The target is a fibronectin type-III domain of mouse receptor-type tyrosine-protein phosphatase delta.

Target sequence: VPGKPRLVINHTQMNTALIQWHPPVDTFGPLQGYRLKFGRKDMEPLTTLEFSEKEDHFTATDIHKGASYVFRLSARNKVGFGEEMVKEISVPEE

Starting nanobody, numbered sequentially along the chain: EVQLVESGGGTVQPGGSLRLSCEVSGTGFRILDAGWDRQAPGKQRELVATIDEDGSTSYADSVKGRFAISRDKDKNTVYLEMNNLKPEDTAVYYCDVIWTYIGAWFEERSWGQGTQVTVSS

In silico complex, binder last:
Amino acid sequence: VPGKPRLVINHTQMNTALIQWHPPVDTFGPLQGYRLKFGRKDMEPLTTLEFSEKEDHFTATDIHKGASYVFRLSARNKVGFGEEMVKEISVPEE
Amino acid sequence: EVQLVESGGGTVQPGGSLRLSCEVSGTGFRILDAGWDRQAPGKQRELVATIDEDGSTSYADSVKGRFAISRDKDKNTVYLEMNNLKPEDTAVYYCDVIWTYIGAWFEERSWGQGTQVTVSS
């Protein structure tokens, strides 16, 4: 399975976050896509989205001030999904 | 913002060694993840090594066993030890960091101007 992808939670405009990623350095064969799990840290289940190997970003909407979010991203090859890169953010009240 | 300055490149014979350094400077920042990219003439830029915030490292197959990435958190400096260099390692090497301002919730990715590594007999 692939290693961890690189994940960047980028600057947002009004109630959004730009999630950008890059392939793992060690893919162990051709990549076939990515899976992103995200949502409020204290709320289950997380939203799961799948992306093709050509996609490299997603814009999350409805990001609330004062809330904390978790993002879990893994890459997939023919063997399966690999190790997750995990990031958490805490959006300030202001 | 941060500024990244790479150094340590040069010309070596096959089998030689070099140590690249990347000094990151700025005000009120923290490096989260770091890595080294390289770009050879006529080729696409490729990521060759990464080190994440907890110190876990990963390497491209082409450099595994020969390159070692490390960092010094006190100096905000990222290193790449390159051993047993081969002509195909010839490229411009770029330091590649993901960082954040202290207290911010968003992250940024930056890389420097690069340092040339040439391996030739």

Every structure and outcome here came from computational prediction, not from an experiment.

## Design 1: Y59->F

Y59->F, in the nanobody's CDR2, was predicted to be neutral, so the starting sequence remained the current lead. Tyrosine only grazed the target's V25 and D26, and phenylalanine did the same. The hydroxyl that distinguishes them apparently contributed little.

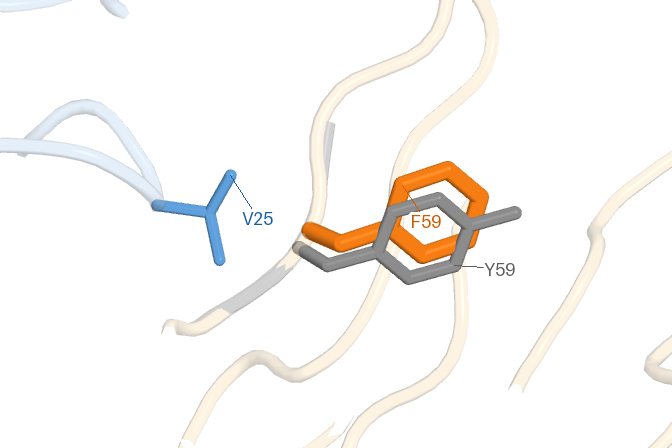
Y59->F beside the target's V25, with the old side chain in gray, the new one in orange and target residues in blue. Each close-up shows one of several predicted models, with close polar atoms joined by dashes; the description keeps to bonds found in a majority of the models.

## Design 2: Y59->W

Computed binding held steady with Y59->W, and the edit was not kept. The larger ring still only brushed the target's V25 and D26. Elsewhere, the binder's W105 picked up a contact with target A17, to no evident net benefit.

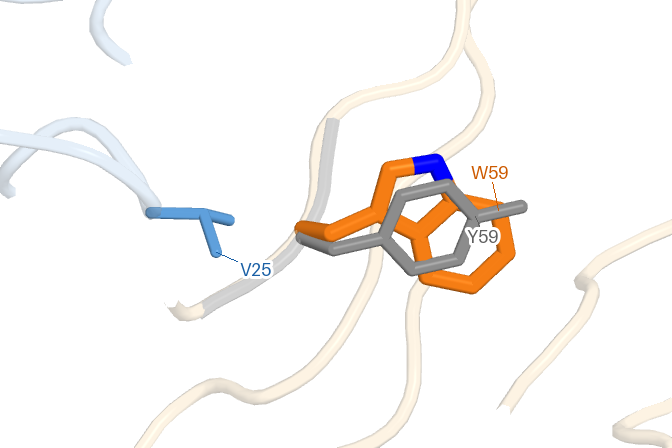
Y59->W next to the target's V25.

## Design 3: E107->Q

E107->Q, in CDR3, outperformed the starting sequence in silico and became the current lead. Glutamate had formed a salt bridge with the target's K87, while also lying against I9 and hydrogen bonding to its backbone. Glutamine gave up K87 but kept the I9 interactions, including the backbone-to-backbone bond. The binder's W105 also met target A17, as it had in design 2.

Pairing with the target's strand seemed to matter more here than the charge. A neutral amide may be cheaper to bury beside a hydrophobic residue like I9.

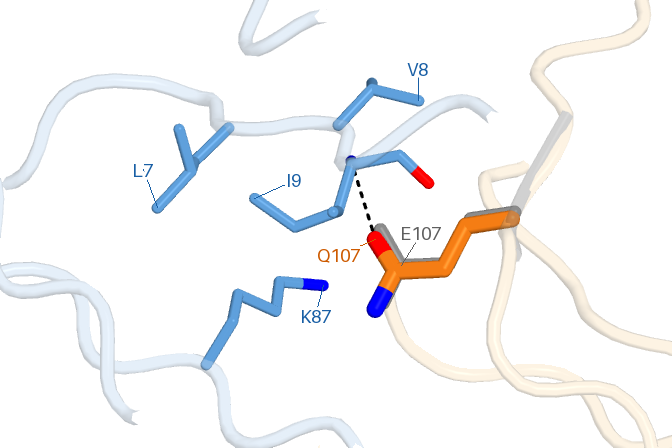
E107->Q with the target's L7, V8, I9 and K87.

## Design 4: S58->A

With S58->A in CDR2, computed binding went up, and this design took over as the current lead. Serine and alanine both made only glancing contact with the target's V25 and D26, so the contacts did not explain the gain.

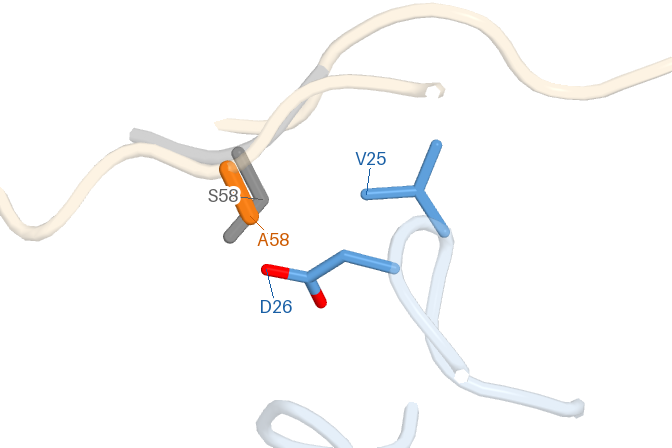
S58->A near the target's V25 and D26.

## Design 5: Y59->F and F106->W

Together, Y59->F and F106->W were predicted to be beneficial, and both were carried forward. Position 59 still skimmed the target's V25 and D26. In CDR3, tryptophan rested against target N10 and H11, as phenylalanine had.

A broader ring could cover those residues more fully, and Y59->F had been neutral in the starting sequence. That made W106 a plausible source of the gain, though it was never tested alone.

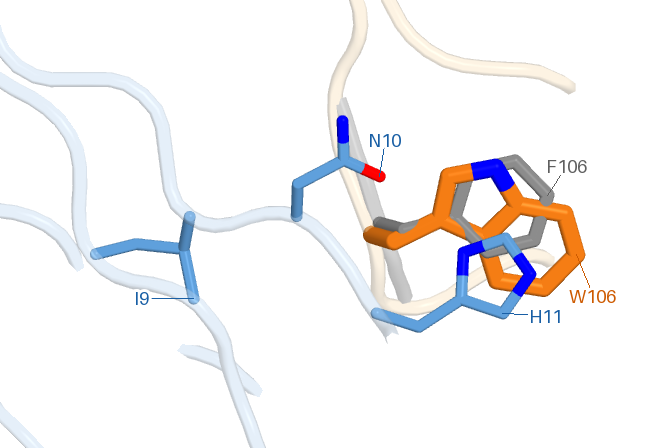
F106->W with the target's I9, N10 and H11.

## Design 6: D33->Q

D33->Q, in CDR1, underperformed the current lead by a wide margin in silico. Aspartate had formed a salt bridge with the target's K87, whereas glutamine lay against target R6 and hydrogen bonded to it. The binder's Q107 gained a contact with K87, but its T50 lost touch with R6 and its D54 lost a salt bridge to target K4.

With E107 already replaced, D33 had been the remaining salt-bridge partner for K87. The new neutral contacts were apparently a poor substitute.

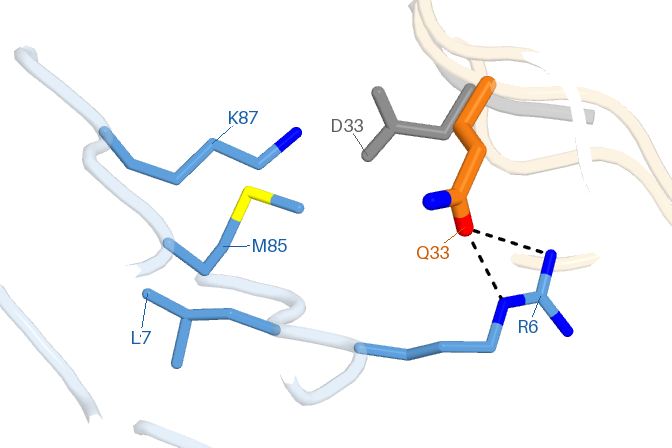
D33->Q among the target's R6, L7, M85 and K87.

## Design 7: I98->Q

Computed binding fell sharply with I98->Q in CDR3. Isoleucine had made a hydrophobic contact with the target's V8. Glutamine still reached V8 and added hydrogen bonds to target K87 and the backbone of L7, while the binder's T50 came away from target R6.

Polar groups must shed water to enter an interface, and the new bonds probably failed to repay that cost at a spot suited to a nonpolar side chain.

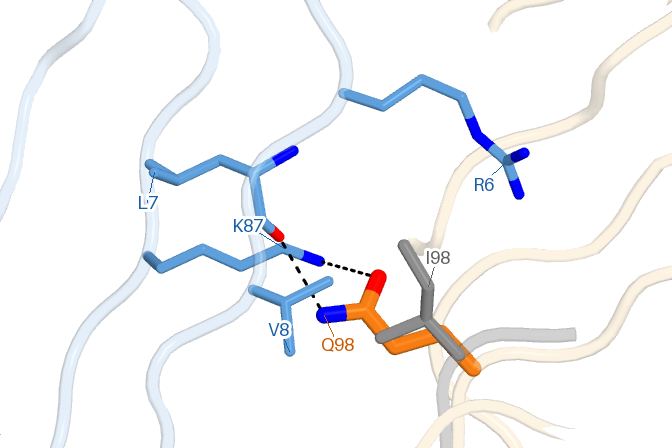
I98->Q with the target's R6, L7, V8 and K87.

## Design 8: S56->K

S56->K, in CDR2, was predicted to be deleterious. Serine had sat at the fringe of the target's K4, but lysine found no lasting partner, and the binder's nearby D54 lost its salt bridge to K4. An added positive charge may have repelled the target's lysine or competed with it for the aspartate.

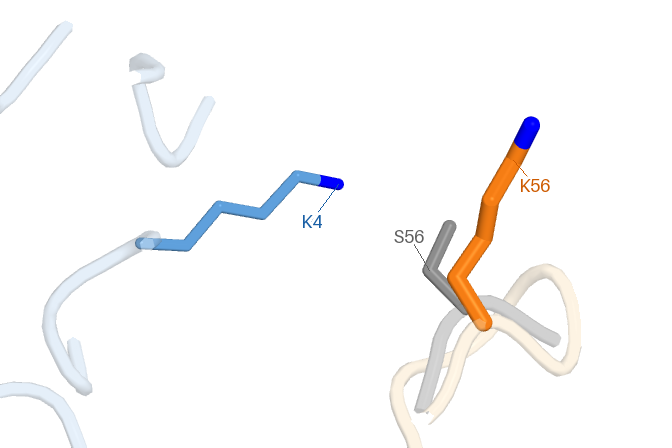
S56->K near the target's K4.

## Design 9: F59->S

F59->S made no appreciable difference to computed binding, and the current lead kept its phenylalanine. Serine grazed the target's V25 and D26 just as the ring had, suggesting that this position did not need to be aromatic, or even large.

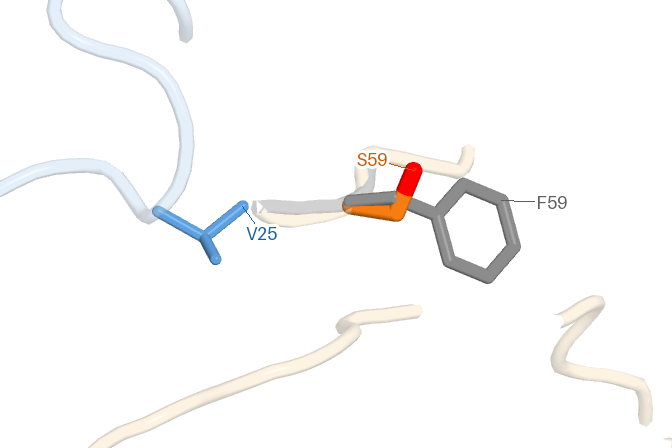
F59->S beside the target's V25.

## Design 10: D33->N and D54->R

The combination of D33->N in CDR1 and D54->R in CDR2 was predicted to be strongly deleterious. The aspartates had formed salt bridges with the target's K87 and K4, respectively. The variant could not be placed reliably on the target, so its new contacts were unknown.

Neutralizing one acid and reversing the charge of the other probably spoiled the match to these lysines, but the loss could not be assigned to either edit.

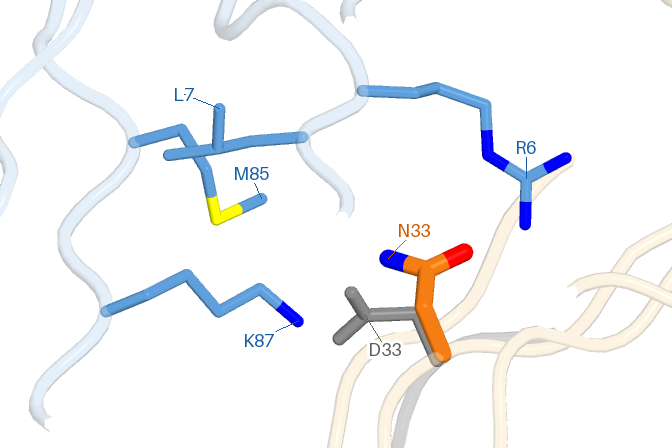
D33->N, with the variant laid onto the earlier design's pose, near the target's R6, L7, M85 and K87.

## Design 11: A34->L

A34->L, in CDR1, underperformed the current lead in silico. Both side chains had only marginal contact with the target's R6, leaving no visible cause at the interface. The extra bulk may have disturbed the nanobody's own packing next to D33.

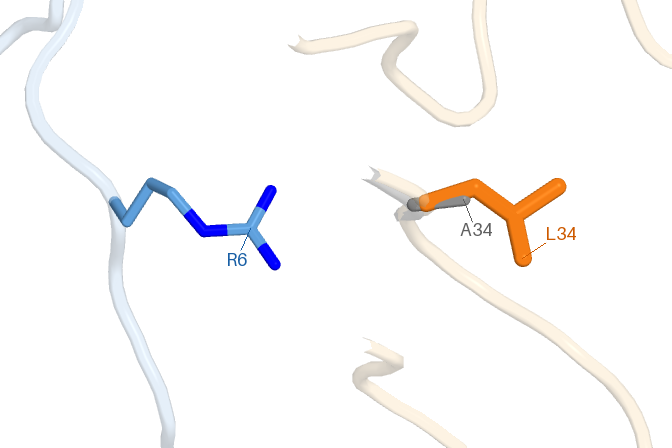
A34->L near the target's R6.

## Design 12: F59->M

The prediction for F59->M was neutral, and it was not adopted. Methionine kept the same faint contact with the target's V25 and D26. The framework residue L47 lost its contact with target R6 at no apparent net cost. Once again, position 59 tolerated a different side chain.

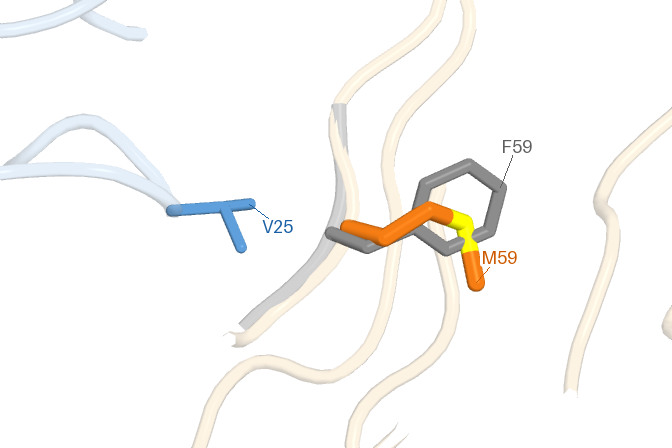
F59->M next to the target's V25.

## Design 13: G35->N and D96->L

With G35->N in CDR1 and D96->L in CDR3, computed binding dropped steeply. Asparagine, like glycine, only skirted the target's R6. D96 had formed a salt bridge with that arginine, while leucine made no consistent contact. Elsewhere, the binder's R109 met target V8, and its K64 formed a salt bridge with target D26, though the like-charged binder residue D61 also approached D26.

Leaving R6 without its acidic partner was a likely cause, but crowding at position 35 could also have contributed. The edits were not tested separately.

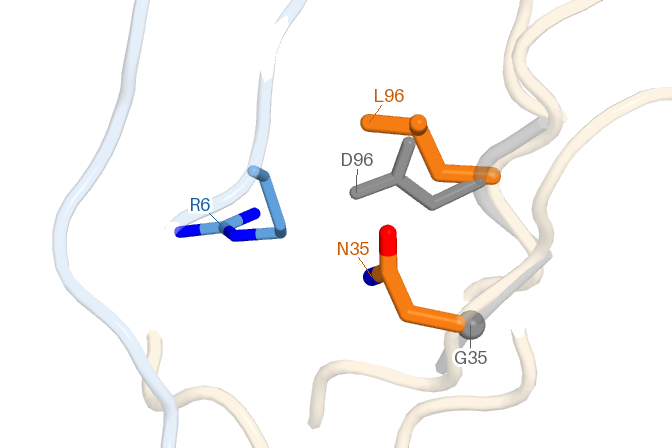
G35->N and D96->L around the target's R6.

## Design 14: G35->E

G35->E was predicted to be deleterious. Where glycine had hardly reached the target's R6, glutamate pressed against it and formed a salt bridge. However, the binder's L47 and T50 both lost their contacts with R6.

Since the binder's D96 already supplied a countercharge, another acid may have added little while crowding the arginine away from its other neighbors.

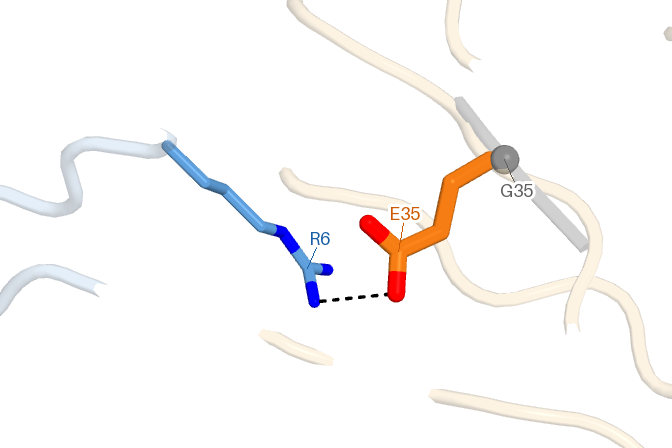
G35->E with the target's R6.

## Design 15: D33->L

D33->L heavily underperformed the current lead in silico. Leucine had no charge to replace the salt bridge with the target's K87, and the prediction did not settle on a dependable binding arrangement. Glutamine, asparagine (alongside another edit) and leucine had all fared badly here, pointing to a need for the negative charge.

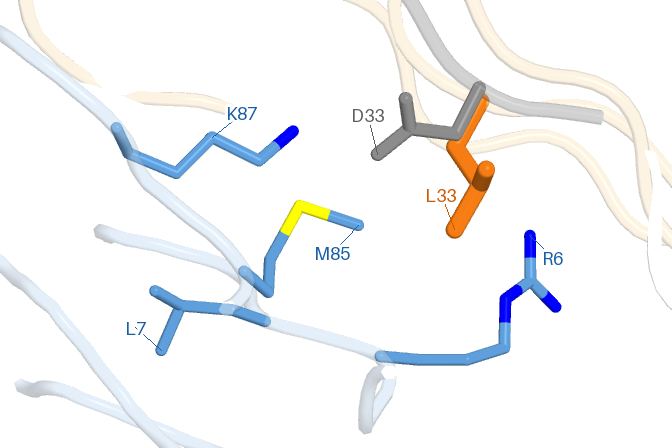
D33->L, with the variant laid onto the earlier design's pose, beside the target's R6, L7, M85 and K87.

## Design 16: R109->L

Computed binding rose with R109->L in CDR3, making this the current lead. Arginine had leaned on the target's H22 and hydrogen bonded to it, but it had also placed a positive charge close to target R6. Leucine kept the packing against H22 without the bond or the charge. Relief from repulsion plausibly outweighed the lost hydrogen bond.

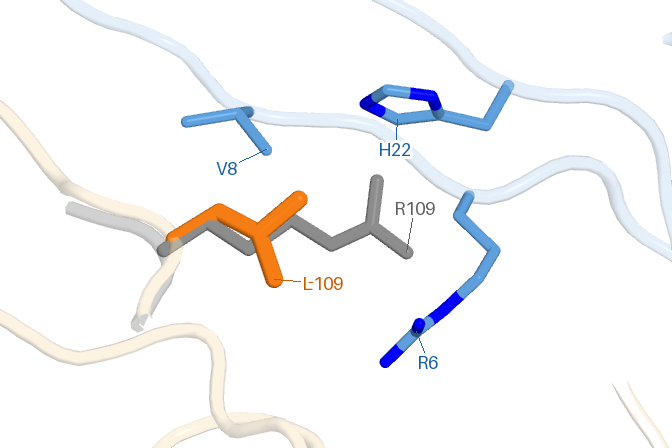
R109->L with the target's R6, V8 and H22.

## Design 17: L32->F

L32->F, in CDR1, sent computed binding down and was not kept. Leucine and phenylalanine each only brushed the target's K87, so the contacts offered no explanation. The ring might have shifted the loop that held the neighboring D33.

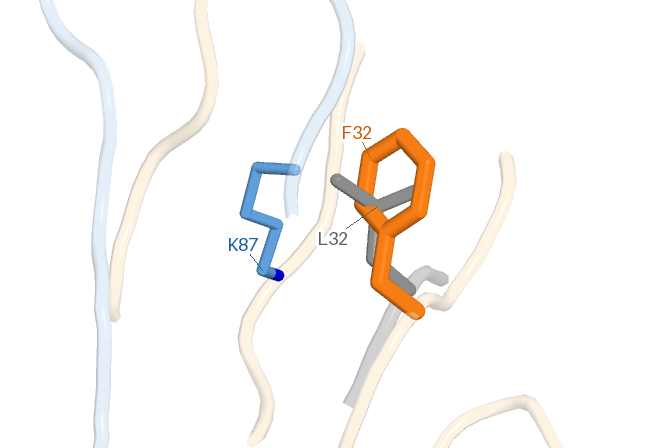
L32->F near the target's K87.

## What this target wants

The best overall was design 16, which carried S58->A, Y59->F, F106->W, E107->Q and R109->L. It far outperformed the starting nanobody in silico, and its interface was predicted with confidence.

Final sequence: EVQLVESGGGTVQPGGSLRLSCEVSGTGFRILDAGWDRQAPGKQRELVATIDEDGSTAFADSVKGRFAISRDKDKNTVYLEMNNLKPEDTAVYYCDVIWTYIGAWWQELSWGQGTQVTVSS

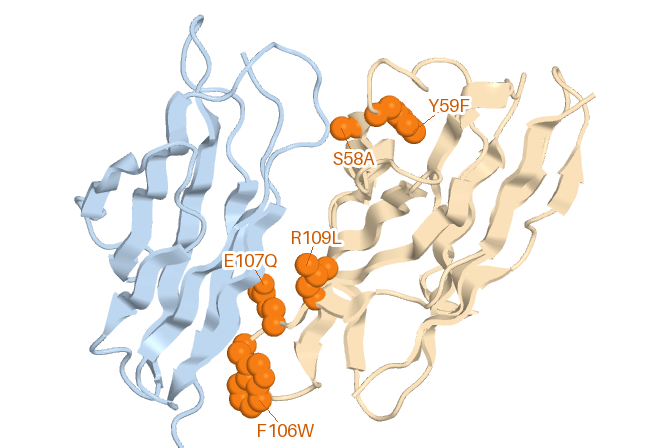
The whole final complex, with the target in pale blue, the binder in pale orange and the side chains that differ from the start as orange spheres.

The predictions favored well-placed acids facing the target's basic residues: binder D33 with K87, D96 with R6, and D52 and D54 with K4. The evidence was most direct for D33, since D54 and D96 changed only alongside other edits and D52 was never varied.

They also favored a largely uncharged surface along the rest of the CDR3 contact. Hydrophobic I98 met the target's V8, neutral Q107 paired with the backbone of I9, and L109 lay against H22. The large aromatics W105 and W106 covered target N10, H11 and M14, with W105 extending to A17, I89, V91 and P92. Outside CDR3, the binder's L47 and T50 rested against target V25 and R6, respectively. Alanine was preferred to serine at binder position 58 for unclear reasons, while position 59 accepted every replacement tried.

The predictions argued against removing the acid at binder position 33, making 98 polar, placing positive charge near the target's K4 or R6, and enlarging binder positions 32, 34 or 35. Extra hydrogen bonds and salt bridges did not guarantee better computed binding, particularly when they came at the expense of existing packing.